Client: My target is a polymerase nucleotidyl transferase domain-containing protein from the FCB group: MDPRASIRPVLDRMVQRLADEYAPERIVLFGSHAAGTADADSDIDLLIVKDTSERFLDRWTTVQRLLTGLHFSIPVETLHFSIPVETIVLTPTEVETRIESGDAFLHTILDQGEILYES

My starting design is a 92-residue minibinder: MKKLSKEERREVFRKARENFREIMSLLFKLSRESEEIPDDLLDDFAYQLQIIRANPDQMSEEEIDKIFEKLEEKYGDEVFEIYEKMREVVEQ

The predicted pose of the binder on its target:
């Protein structure tokens, strides 16, 4: 079973929520799920590119709150933990600046990640 | 106030892996409540923690040391205040 296929419905809901409620320019899946090496305990890792004036930690809090709403379903389902998701939110300028200064982590994400959304 | 040694910092980071969201919440709380710790430091610190979380197999403790030693050089004693607060979160 393709691990990315098993999380696709969850990813689609996350992308829909972010596109509708945050309106980012791009969402990139990276990490073990993008590489096909994820196990049951692996986080979903998302890079979110958004032109925003929010500080880095405020962006993290904003997005975590938006994605937490994906637990709101019938009460029985709210007793299950969702698949863990972690996000990094950068502005387009920050992406450009970090790449130019040699950020290997971000270079890998942009080179090998899966683009889930592009506005 | 005594600064954490390199070995003590490494132990805090090992424990932080199981408490990542609590540590991010700590950094967010510091960004709102502390006047002593620069916002840029908290943002840089949080970014590096995300890298560590996302790359557990790709970063040795020596590589992590170098990253945070650069933060120590740039920002000074405030970095050690963050380490101590992380230690408080991860210890019983």
């Amino acid at each position: 079973m393709d691990p990315r296929a098993s999380i696709r419905p969850v990813l689609d809901r996350m992308v829909q929520r972010l596109a509708d409620e945050y309106a980012p320019e791009r969402i990139v899946l990276f990490g073990s799920h993008a590489a096909g090496t994820a196990d049951a305990d692996s986080d979903i890792d998302l890079l979110i590119v958004k032109d925003t004036s929010e500080r880095f930690l405020d962006r993290w809090t904003t997005v975590q709150r938006l994605l937490t709403g994906l637990h709101f379903s019938i009460p029985v389902e709210t007793l299950h933990f969702s698949i863990p998701v972690e996000t990094i939110v950068l502005t387009p300028t920050e992406v450009e600046t970090r790449i130019e200064s040699g950020d290997a982590f971000l270079h890998t994400i942009l080179d090998q990640g899966e683009i889930l959304y592009e506005s | 106030m005594k600064k954490l040694s390199k070995e003590e910092r490494r132990e805090v980071f090992r424990k932080a892996r199981e408490n990542f969201r609590e540590i991010m919440s700590l950094l967010f709380k510091l960004s709102r409540e502390s006047e002593e710790i620069p916002d840029d430091l908290l943002d840089d610190f949080a970014y590096q923690l995300q890298i560590i979380r996302a790359n557990p197999d790709q970063m040795s403790e020596e590589e992590i040391d170098k990253i945070f030693e650069k933060l120590e050089e740039k920002y000074g004693d405030e970095v050690f205040e963050i380490y101590e607060k992380m230690r408080e979160v991860v210890e019983q």

How does it sit?

Consultant: All structures and binding outcomes here are computed predictions, not lab measurements. The binder's helix 2 lays M24, L27 and F28 against a target helix bearing L57 and W60, while its R21 holds target V85 and E86. On helix 3, Y47, I51 and A54 cover a patch around target F56, I88 and F105. Binder D43 pairs with target R55, and binder R53 with the target's own D43 and D45.

Client: Binder F20 rests on target E86, and S31 grazes target L57. Does F20→I/S31→F push affinity up or down?

Consultant: Down, by prediction. F31 reaches target R55 and L57, but I20 hardly meets target E86, and binder D39 stops leaning on R55. Either change could be responsible.

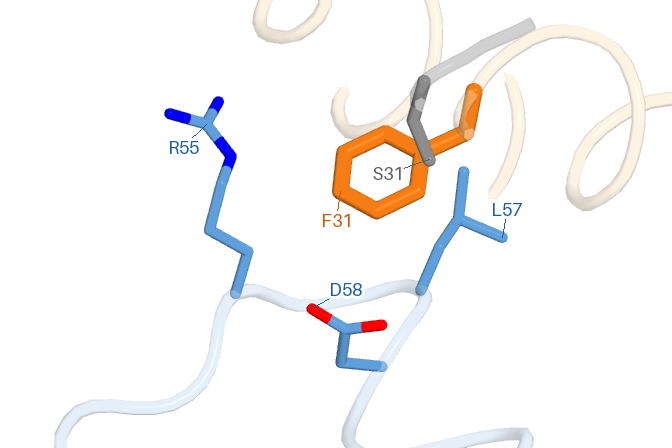
S31→F near target R55, L57 and D58, with the old side chain gray, the new one orange and target residues blue. Throughout, dashed lines are the polar contacts of just the one model drawn; the text goes by what most predictions agree on, which may be fewer bonds.

Client: Binder D43 pairs with target R55, and A46 sits against target F56 and L57. What is the expected outcome of D43→L/A46→W?

Consultant: Probably much weaker binding. L43 loses the salt bridge, and although W46 adds target W60, several helix 2 contacts disappear. The bulky ring may wedge the surfaces apart.

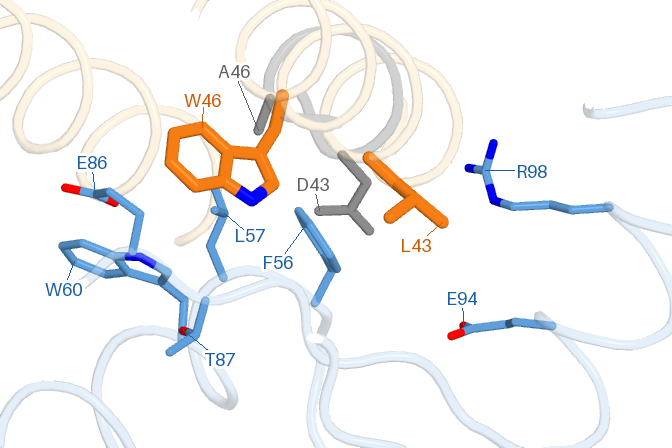
A46→W and D43→L near target F56, L57 and W60.

Client: Binder Q50 hydrogen-bonds to the target's T87 backbone, and R53 bridges target D43 and D45. Does Q50→E/R53→L hold on as well as before?

Consultant: No, its predicted hold is far weaker. L53 finds no lasting partner, and E50 bonds to target W60 but lies near target E86. Removing positive charge and adding negative charge probably suits this acidic patch poorly.

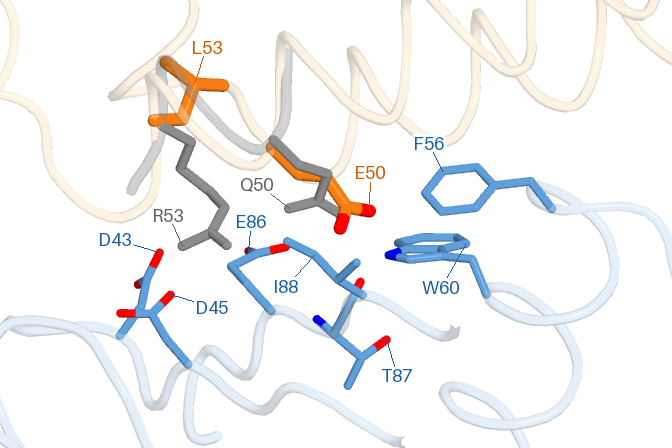
Q50→E and R53→L near target D43, D45, W60 and E86.

Client: D43→L/R53→L replaces the binder's partners for target R55 and for the two target aspartates. Should we expect improvement?

Consultant: No, expect a steep decline. L43 keeps only target F56, and L53 settles on nothing. Leucine cannot form salt bridges, which likely explains the loss, though each change's share is unclear.

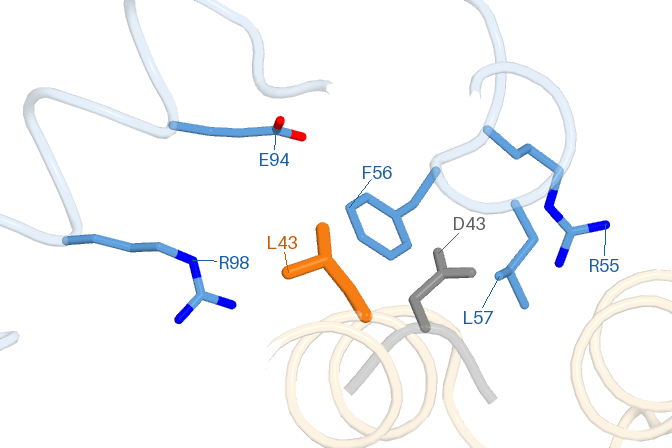
D43→L near target R55, F56 and L57.

Client: Binder S25 skims target W60, and L27 lies against target L57. Is S25→Y/L27→V bad news for binding?

Consultant: Yes, predicted binding suffers. Y25 still only skims W60 and V27 still meets L57, while binder F28 loses target D58. These small shifts don't clearly explain the decline.

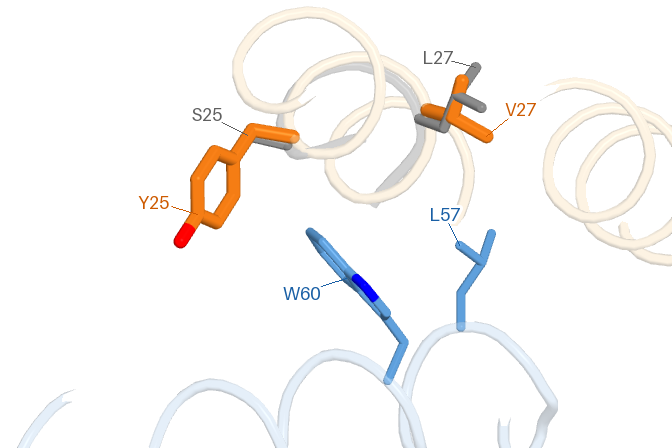
L27→V and S25→Y near target L57 and W60.

Client: Binder D43 pairs with target R55, while Y47 touches target F56, I88 and R98 and bonds to D103. Is binding enhanced by D43→M/Y47→E?

Consultant: No, it is predicted to diminish. M43 lies along target R55, F56 and L57, and E47 pairs with target R98. That new salt bridge apparently cannot repay losing the old one along with the tyrosine ring.

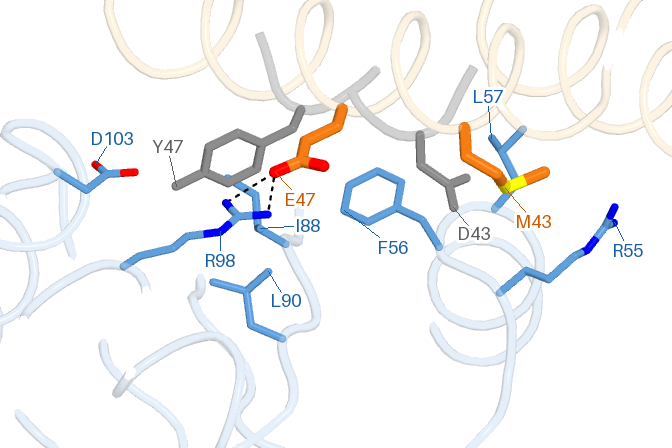
Y47→E and D43→M near target R55, F56, R98 and D103.

Client: Binder A46 abuts target F56 and L57, and R53 holds the target's aspartates. Which way does A46→H/R53→Y move affinity?

Consultant: Sharply down, as modelled. H46 reaches target W60 while binder M24 loses it, and Y53 has no stable contact. Crowding and lost charge pairing may both contribute.

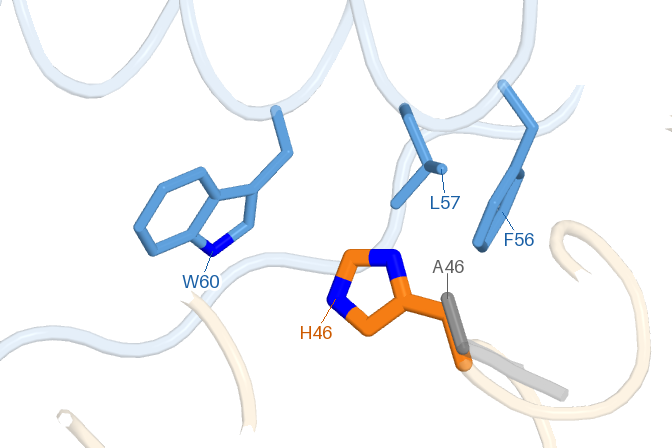
A46→H near target F56, L57 and W60.

Client: Binder F28 covers target L57, D58 and T61, with A46 against target F56 and L57. What should we expect from F28→Y/A46→G?

Consultant: Improved binding is predicted, so this replaces the starting design as the running best. Y28 keeps the same partners, and G46 only brushes target F56. Glycine may relieve a tight fit, or the hydroxyl may suit the polar surroundings of Y28; the contacts don't settle it.

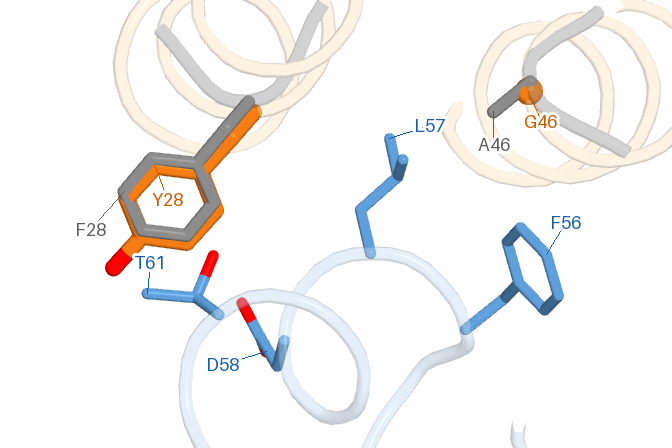
F28→Y and A46→G near target F56, L57, D58 and T61.

Client: In that design, binder R32 pairs with target D58, and D39 leans on target R55. Does adding R32→K/D39→G preserve the hold?

Consultant: Yes, and the predicted hold is even better, so both changes join the running best. K32 keeps the salt bridge, the G39 backbone bonds to target R55, and binder D43 gains a hydrogen bond to the target's L57 backbone. Helix 3 may be seating more snugly.

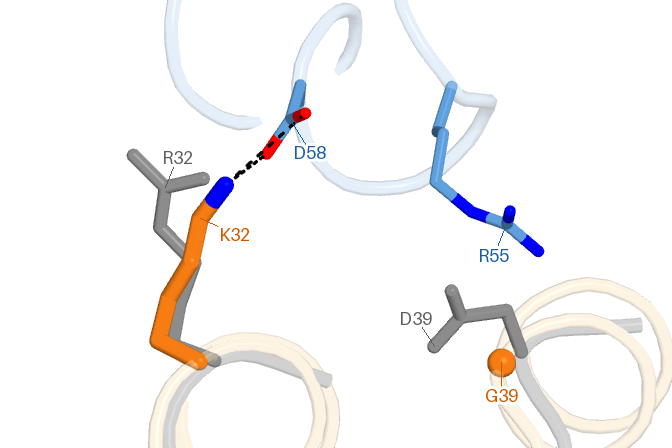
R32→K and D39→G near target R55 and D58.

Client: Binder F20 rests on target E86, and D40 now pairs with target R55. Would F20→V/D40→N improve the binder?

Consultant: No, expect no meaningful difference, so the running best stays. V20 loses regular contact, while N40 hydrogen-bonds to R55. Neither the ring nor that particular charge seems essential.

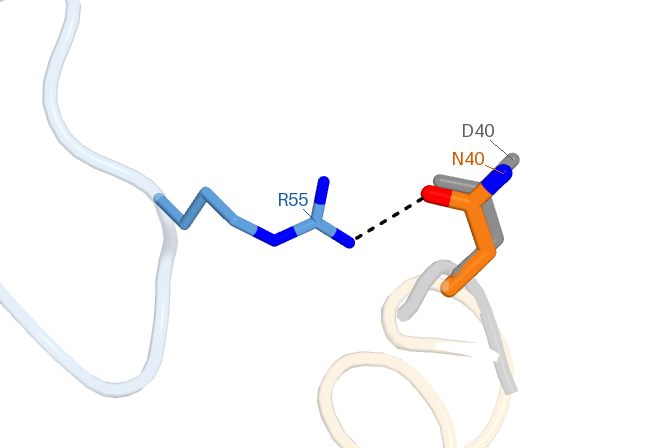
D40→N near target R55.

Client: Binder S25 grazes target W60, and Q50 meets target T87 and I88. Is S25→E/Q50→S bad news?

Consultant: No, the prediction is neutral, and neither change is kept. E25 settles against W60, while S50 retains I88 but loses the T87 backbone bond. That bond may be dispensable, or the new contacts may offset it.

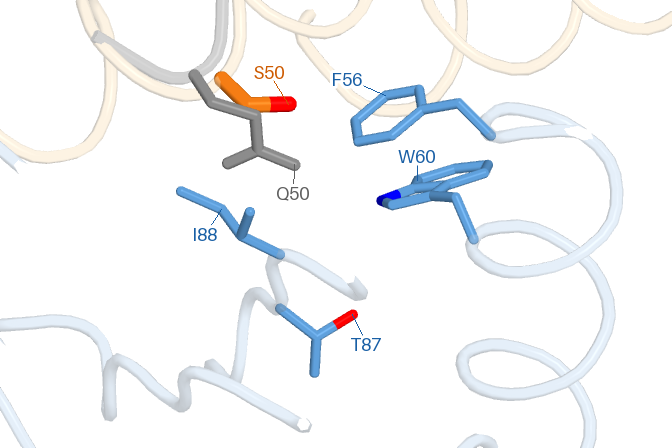
Q50→S near target T87 and I88.

Client: Binder G39 bonds to target R55 through its backbone, and R53 bridges target D43 and D45. Does G39→D/R53→L enhance binding?

Consultant: No, computed binding is greatly diminished. D39 adds a salt bridge to R55 as binder D40 loses its own, and L53 goes unpartnered. Losing the arginine is the likelier cause, since the starting design accommodates D39.

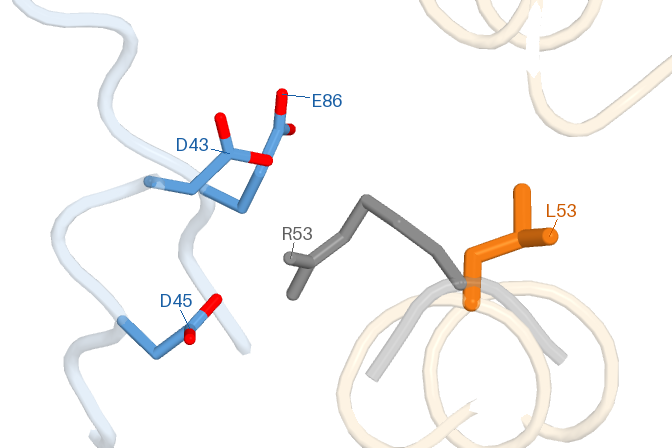
R53→L near target D43, D45 and E86.

Client: Binder Y28 covers target L57, D58 and T61, and Q50 bonds to target T87. Does Y28→R/Q50→H raise or lower affinity?

Consultant: It lowers predicted affinity. R28 gains a salt bridge to D58 and a hydrogen bond to T61, while H50 touches target F56 and I88 without the T87 bond. Since the S50 design tolerates losing that bond, I suspect the missing ring at 28 or the histidine's shape.

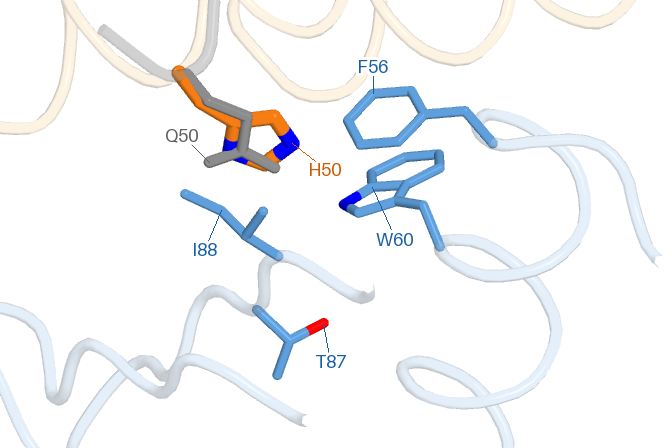
Q50→H near target F56, T87 and I88.

Client: Binder Y47 now nestles among target F56, I88, L90, R98, D103 and F105, and R53 holds the acidic patch. What is the outlook for Y47→F/R53→Y?

Consultant: Probably a large loss of binding. F47 gives up F105 and, lacking a hydroxyl, the D103 hydrogen bond. Y53 replaces none of the arginine's contacts, so both changes plausibly cost something.

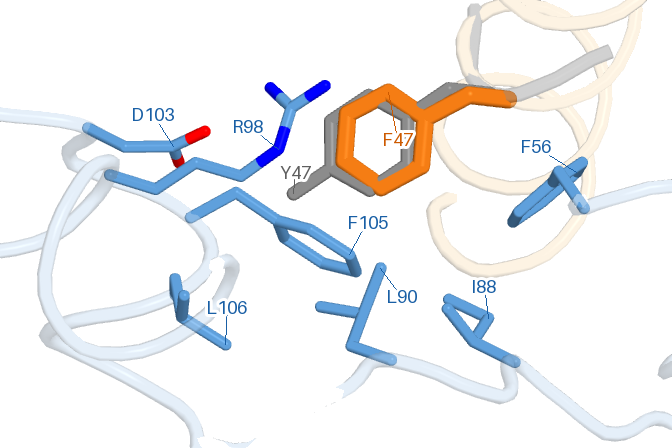
Y47→F near target F56, I88, R98, D103 and F105.

Client: Binder L27 lies on target L57, and G46 just brushes target F56 and L57. Does L27→M/G46→I hold on equally well?

Consultant: No, far less well in the prediction. I46 presses on both residues, but M27 scarcely reaches L57, and binder R21 lets go of target V85 and E86. A branched side chain at 46 may prop the binder out of position.

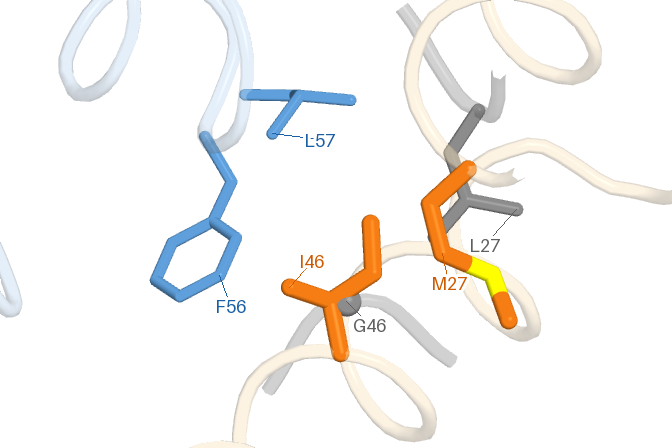
G46→I and L27→M near target F56 and L57.

Client: Binder D43 engages target R55, F56 and the L57 backbone, with G46 skimming the latter two residues. If we introduce D43→N/G46→S, should we expect a gain?

Consultant: No, expect a large decline. N43 keeps only F56, S46 adds no contact, and binder D40 also loses target R55. Asparagine is close to aspartate in shape, which points to charge, although serine may contribute.

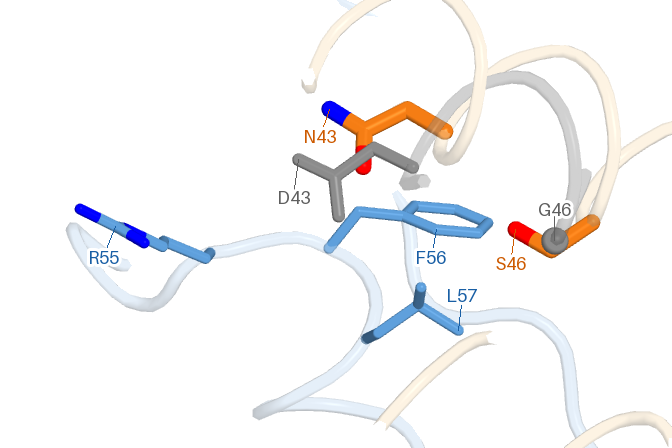
D43→N and G46→S near target R55, F56 and L57.

Client: Binder G39 hydrogen-bonds to target R55, and D40 forms a salt bridge with it. Does G39→A/D40→I spell trouble?

Consultant: No, predicted binding is about level, and the running best stands. A39 rests against R55, and I40 hardly reaches it. Binder D43 presumably remains a sufficient partner for that arginine.

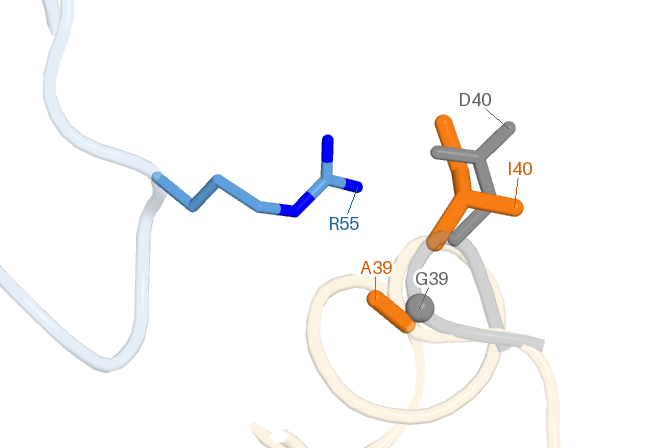
G39→A and D40→I near target R55.

Client: Binder L27 sits against target L57, which S31 only grazes. Is binding strengthened by L27→V/S31→I?

Consultant: No, it is predicted to fall steeply. I31 meets target R55 and L57, but V27 nearly loses L57, and binder R21 releases target V85 and E86. A shorter residue at 27 and a bulkier one at 31 may tilt helix 2.

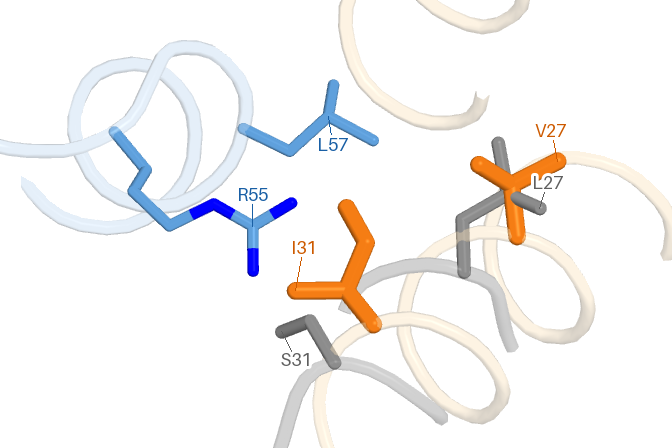
S31→I and L27→V near target R55 and L57.

Client: Which design comes out best overall?

Consultant: The one carrying F28→Y/R32→K/D39→G/A46→G, which has a confidently modelled interface and is predicted to bind better than the start. Its sequence is: MKKLSKEERREVFRKARENFREIMSLLYKLSKESEEIPGDLLDDFGYQLQIIRANPDQMSEEEIDKIFEKLEEKYGDEVFEIYEKMREVVEQ

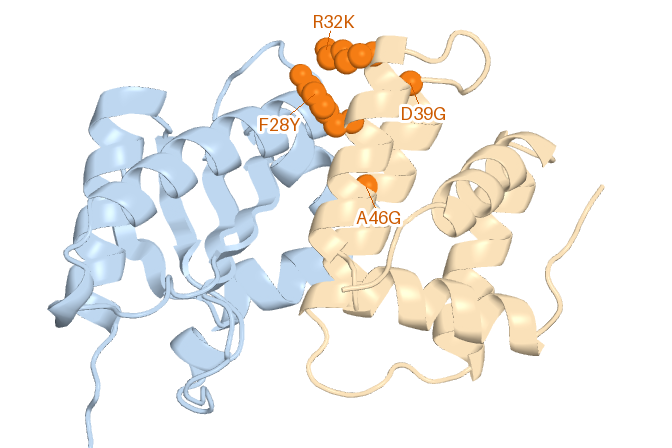
The whole final complex, with the target pale blue, the binder pale orange and side chains that differ from the start as orange spheres.

Client: So what does this target want from a binder?

Consultant: The predictions favor matched charges around a close-fitting hydrophobic center. Binder R53 should face target D43 and D45, and binder D43 should face target R55. Every design replacing either fares worse, though always alongside another change. Binder R21 also seems worth preserving, since its hold on target V85 or E86 slips in many of the poorest designs.

Between these charges, the favored binder residues are tyrosine at 47, for both packing and a bond to target D103, and leucine at 27 with an aromatic ring at 28 around target L57. The gains come with glycine at 46 beside tyrosine at 28, and glycine at 39 together with lysine at 32, so credit belongs to each pair. Binder positions 20, 25, 40 and 50 tolerate some substitutions.

The predictions argue against enlarging binder positions 46 or 31, shortening 27, or stripping away the charges at 43 and 53. Extra contact in one spot seems to be of little use when it unseats the rest of the interface.